User: Which surface of the Pediococcus DUF2922 domain-containing protein does this nanobody cover?

Target: MKQLDMEFVSSLGKVRHIKLKYVNDGLEPAAVKSAMTQLADLKLFVKDDEELYAKPQAAKYIETINTPLFDDEAVKA

Starting nanobody: QLQLVESGGGLVQAGGSMRLSCAASRNISDLPSGWHRQAPGKQRELVAKIDRKGTYYADSVKGRFTISRDNTKNTVYLQMNSLKVEDTAVYYCAAFDFDYLHGYWGQGTQVTVSS

Model: It covers a largely hydrophobic patch formed by a target helix (Ala35, Gln38, Leu39, Leu42), the following loop (Leu44, Phe45, Val46) and strand residues Ile18 and Leu20. All structures and binding outcomes here are computed predictions, not measurements. Numbering runs sequentially along each chain, without an antibody scheme.

User: In the binder's CDR3, Ala95 grazes target Leu42 and Leu44, while His102 brushes target Gln38 and Gly103's backbone hydrogen-bonds to it. What does Ala95Val/His102Leu/Gly103Thr do?

Model: Predicted affinity decreases sharply, and no reliable complex emerges. Threonine may disturb the backbone bond, though no substitution is isolated.

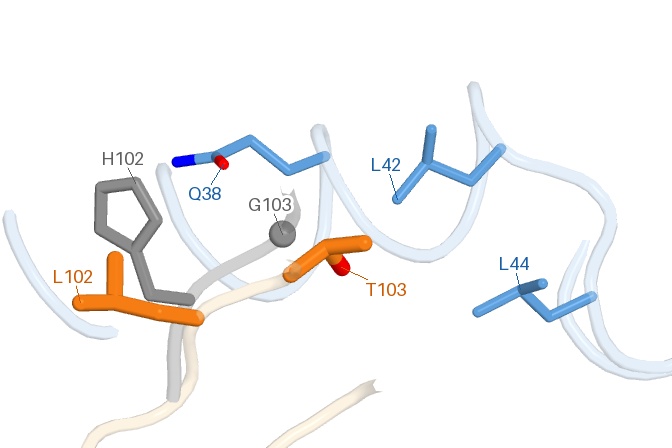
Gly103Thr and His102Leu near target Gln38, Leu42 and Leu44, with old side chains gray, new ones orange and target residues blue. Here and below, any dashes link polar atoms that lie close in one sampled model; some don't hold up in repeat predictions, and the text doesn't count them.

User: And Pro32Val/Phe96Leu/Tyr104Glu? CDR1's Pro32 meets target Phe45, Phe96 covers target Gln38, Leu39 and Leu42, and Tyr104 skims that last leucine.

Model: There is a large decrease in predicted affinity, with placement uncertain. Losing the aromatic ring over the helix may contribute.

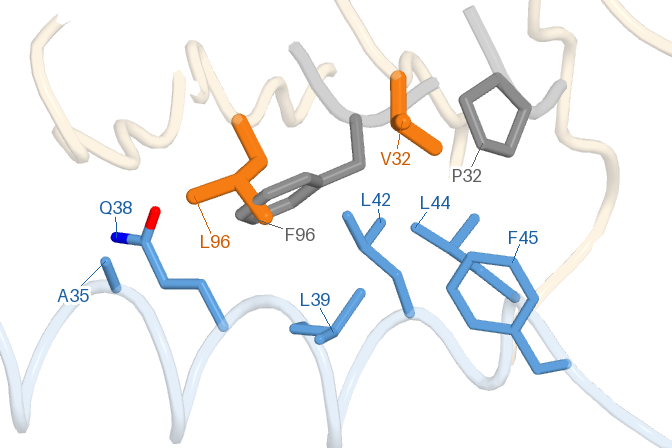
Phe96Leu and Pro32Val beside target Leu39, Leu42 and Phe45.

User: What about Phe98Leu alone? This CDR3 ring nestles among target Ile18, Leu20, Leu39 and Phe45.

Model: Predicted affinity decreases, and the mutant docks unreliably. Leucine is also hydrophobic, so the pocket probably favors the ring's size and shape.

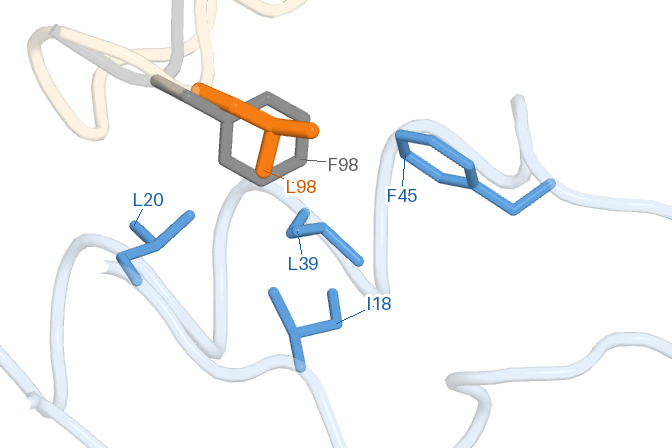
Phe98Leu among target Ile18, Leu20, Leu39 and Phe45.

User: CDR2's Tyr56 rests against target Val46. How does Tyr56Asp fare?

Model: Predicted affinity is about unchanged, so the starting design remains the incumbent. Aspartate hardly reaches Val46, and binder Lys49 loses its hydrogen bond to target Leu44's backbone, suggesting neither contact is essential.

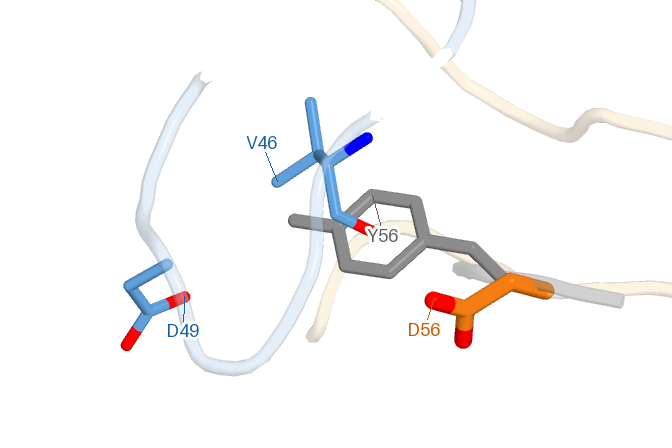
Tyr56Asp near target Val46 and Asp49.

User: And Ser33Met/Tyr56Asp/His102Pro? Besides Tyr56's contact, this involves light touches from Ser33 to target Leu44 and His102 to target Gln38.

Model: Predicted affinity decreases steeply, leaving no dependable pose. Since Tyr56Asp alone is tolerated, methionine's bulk or proline's backbone constraint is the likelier cause.

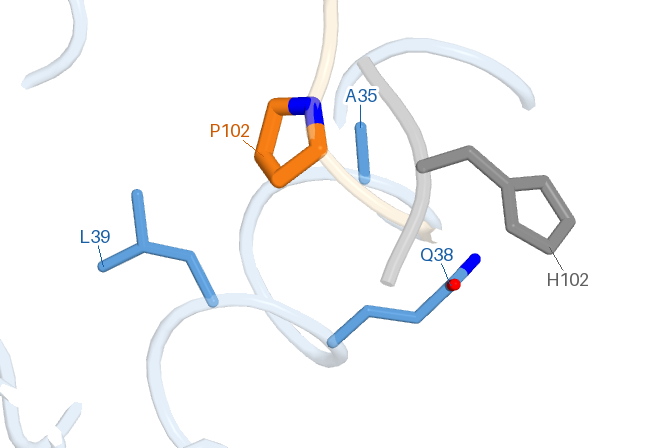
His102Pro near target Ala35, Gln38 and Leu39.

User: Phe96Tyr adds a hydroxyl to the ring lying on target Gln38, Leu39 and Leu42. What follows?

Model: Predicted affinity increases, making this mutant the incumbent. Tyr96 keeps those contacts and hydrogen-bonds to target Ala35's backbone, which probably anchors the ring. Binder His102 also settles against target Gln38, while binder Lys49 loses its hydrogen bond.

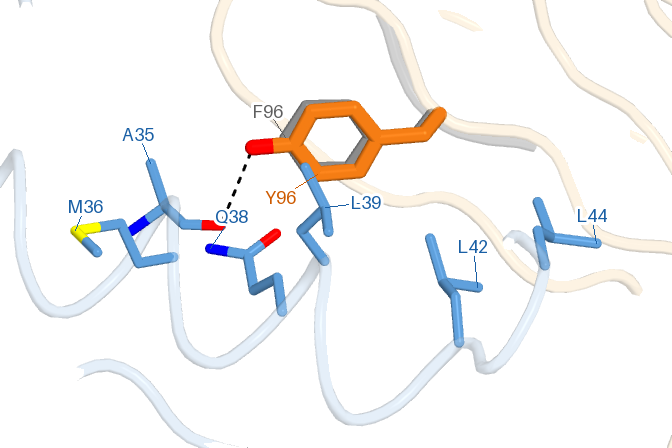
Phe96Tyr beside target Ala35, Gln38, Leu39 and Leu42.

User: What of Tyr56Glu/Tyr96Phe/His102Pro? In the incumbent, Tyr56 touches target Val46, while Tyr96 and His102 hydrogen-bond to target Ala35 and Gln38.

Model: Predicted affinity decreases greatly, with no trustworthy pose. The new side chains cannot make those bonds, and proline may distort CDR3.

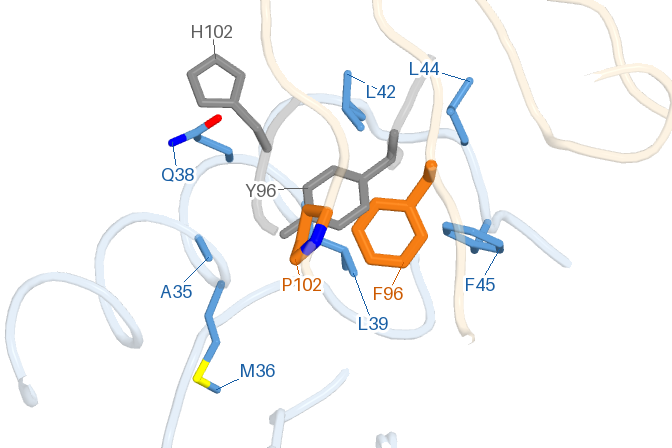
Tyr96Phe and His102Pro near target Ala35 and Gln38.

User: And Ser33Tyr/Ala95Glu/Phe98Leu? Ser33 and Ala95 skim target Leu44, Ala95 also skims target Leu42, and Phe98 fills the hydrophobic pocket.

Model: The decrease in predicted affinity is large, and the interface is unresolved. Phe98Leu is already unfavorable alone, and a charge beside leucines could add to the cost.

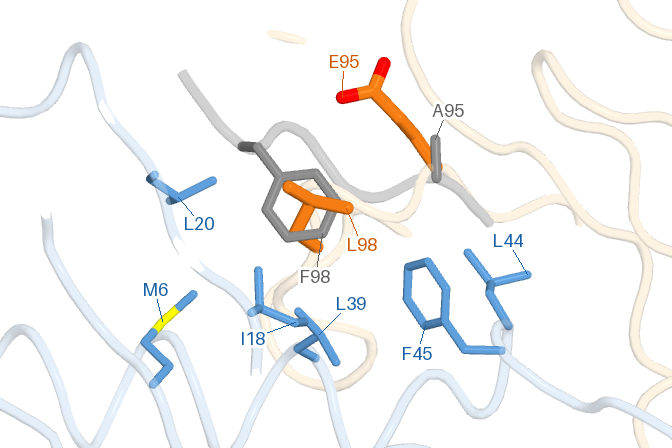
Phe98Leu and Ala95Glu, laid onto the earlier design's pose, near target Ile18, Leu20, Leu44 and Phe45.

User: Tyr56Trp/Tyr96Phe/His102Tyr swaps the rings contacting target Val46, Ala35 and Gln38, respectively. What happens?

Model: Predicted affinity decreases. Trp56 still meets Val46, but Phe96 loses the Ala35 bond and Gln38 contact, and Tyr102 only grazes Gln38. A looser hold on the helix plausibly explains it.

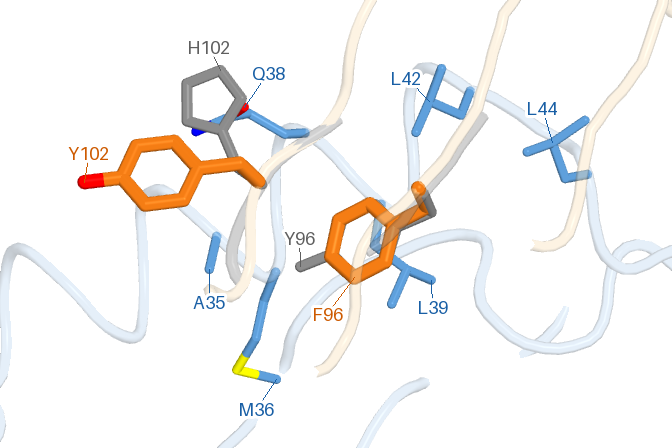
Tyr96Phe and His102Tyr beside target Ala35, Gln38 and Leu39.

User: How about Ala95Met/Asp99His/His102Arg? Ala95 brushes target Leu42 and Leu44, Asp99 has no lasting contact, and His102 bonds to target Gln38.

Model: This mutant increases predicted affinity and becomes the incumbent. Met95 and Arg102 touch the target only lightly, His99 has no steady partner, and binder Lys49 eases off target Leu44. The contacts do not explain the gain.

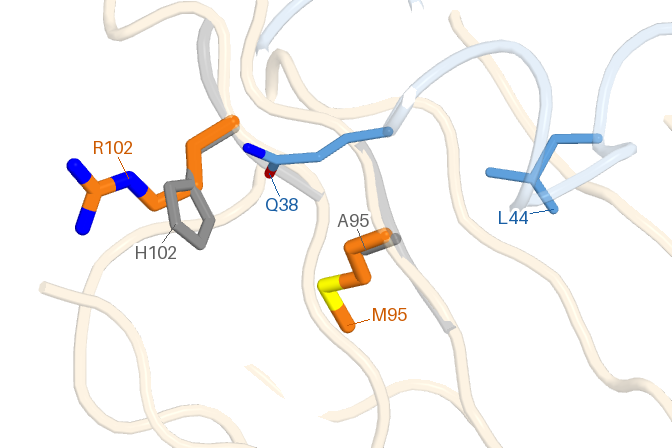
Ala95Met and His102Arg near target Gln38 and Leu44.

User: Then Tyr56Asp/Tyr96Phe/Arg102Pro, replacing residues that meet target Val46, bond to target Ala35 and graze target Gln38?

Model: Predicted affinity decreases heavily, and docking is uncertain. The missing hydroxyl and the proline are likelier causes than the previously tolerated aspartate.

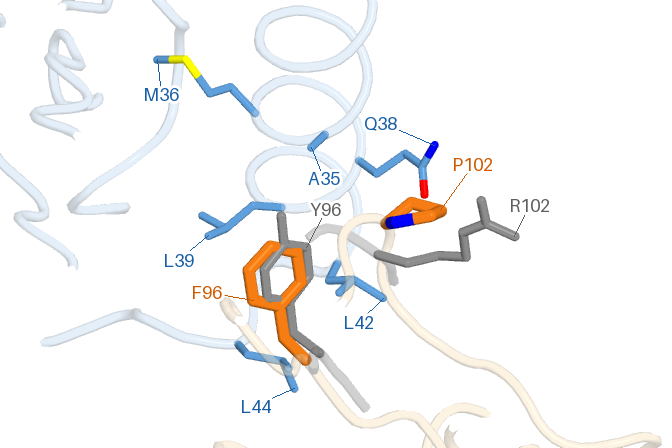
Tyr96Phe and Arg102Pro beside target Ala35 and Gln38.

User: Pro32 and Leu101 lean on target Phe45 and Ala35, and Lys49 just reaches target Leu44. What does Pro32Ile/Lys49Ile/Leu101Ile give?

Model: It gives a large decrease in predicted affinity and no settled pose. Isoleucine branches near the backbone and may fit poorly, though at which position is unclear.

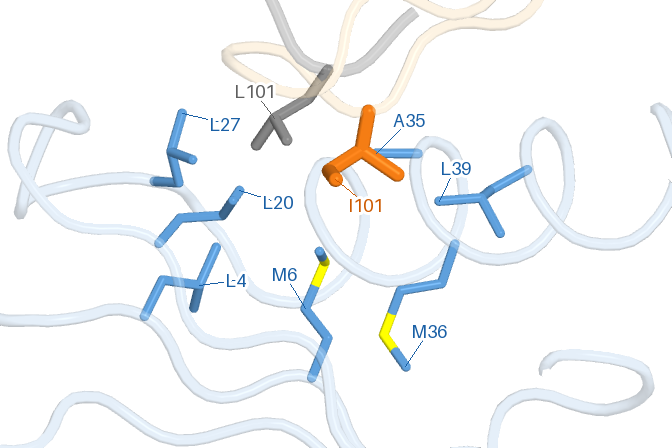
Leu101Ile, laid onto the earlier design's pose, near target Leu27, Ala35 and Leu39.

User: And Met95Trp/Arg102Asn/Gly103Ile? Met95 skims target Leu42 and Leu44, Arg102 skims target Gln38, and Gly103's backbone bonds to that glutamine.

Model: Predicted affinity decreases sharply, without a credible complex. Both mutants replacing Gly103 fare badly, suggesting little room there, but each also enlarges residue 95 and changes 102.

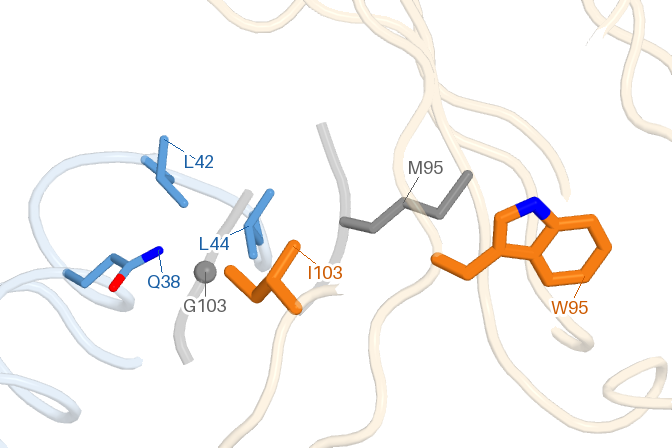
Gly103Ile and Met95Trp near target Gln38, Leu42 and Leu44.

User: CDR1's Leu31 has no persistent target contact. Does Leu31Phe matter?

Model: Predicted affinity holds about level, and the incumbent stays. Binder Lys49 regains contact with target Leu44, but Phe31 finds no steady partner, probably explaining the indifference.

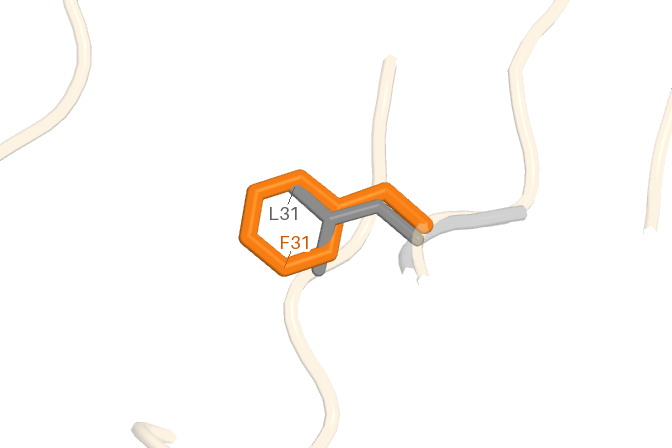
Leu31Phe, with no target residue close enough to draw.

User: What about Gly34Tyr, where CDR1 lightly touches target Leu44?

Model: Predicted affinity decreases greatly, and the binder cannot be reliably placed. This substitution alone is responsible, probably because a ring cannot fit where glycine sits.

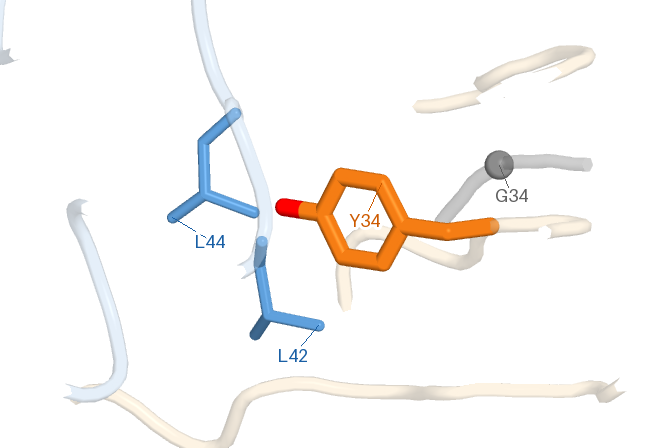
Gly34Tyr beside target Leu42 and Leu44.

User: How does Tyr56Asp behave in this incumbent, where tyrosine still lies against target Val46?

Model: Predicted affinity scarcely moves, so Tyr56 stays. Aspartate makes only glancing contact with Val46, again suggesting a peripheral position.

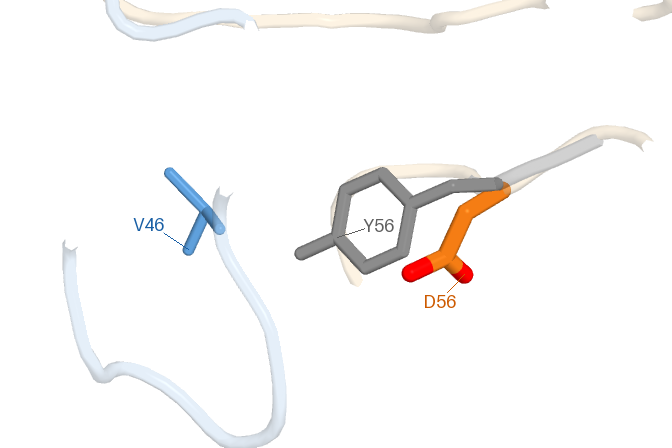
Tyr56Asp beside target Val46.

User: And Leu31Phe/Pro32Ala/Ser33Ala? Leu31 lacks a steady partner, Pro32 meets target Phe45, and Ser33 brushes target Leu44.

Model: Predicted affinity increases, giving a new incumbent. These positions keep similar contacts, while binder Lys49 now lies against target Leu44 and Phe45. Since Leu31Phe alone is neutral, the alanines may help the binder settle onto that loop, though neither is isolated.

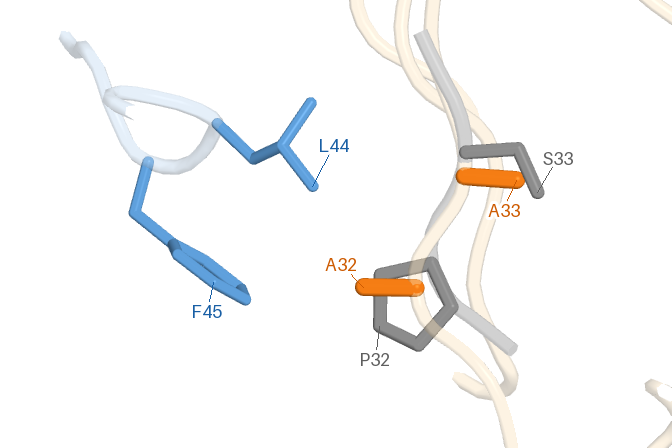
Pro32Ala and Ser33Ala beside target Leu44 and Phe45.

User: Which design is best overall, and what does this target want?

Model: The best carries Leu31Phe/Pro32Ala/Ser33Ala/Ala95Met/Phe96Tyr/Asp99His/His102Arg, with a confidently modelled interface and a large increase in predicted affinity over the start.

Final nanobody: QLQLVESGGGLVQAGGSMRLSCAASRNISDFAAGWHRQAPGKQRELVAKIDRKGTYYADSVKGRFTISRDNTKNTVYLQMNSLKVEDTAVYYCAMYDFHYLRGYWGQGTQVTVSS

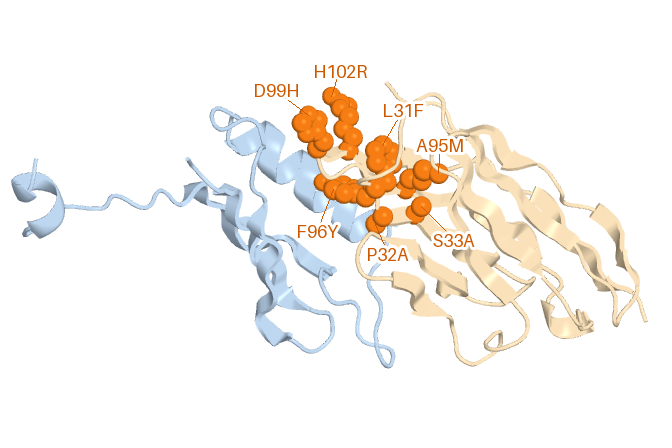
The final complex, with the target pale blue, the binder pale orange and side chains differing from the start as orange spheres.

The predictions favor an aromatic CDR3 core: Phe98 in the hydrophobic pocket, and Tyr96 covering the helix while bonding to its backbone. Binder Leu101, Gly103 and framework His36 and Trp105 also hold the helix. Binder Ala32, Leu46, Lys49 and the more tolerant Tyr56 line the target loop, where small residues at binder positions 32 to 34 appear suitable.

The predictions argue against shrinking binder Phe98, removing Tyr96's hydroxyl or putting a bulky ring at Gly34. Proline at binder position 102 and branched residues at 103 also look unfavorable, although that evidence comes only from combined substitutions.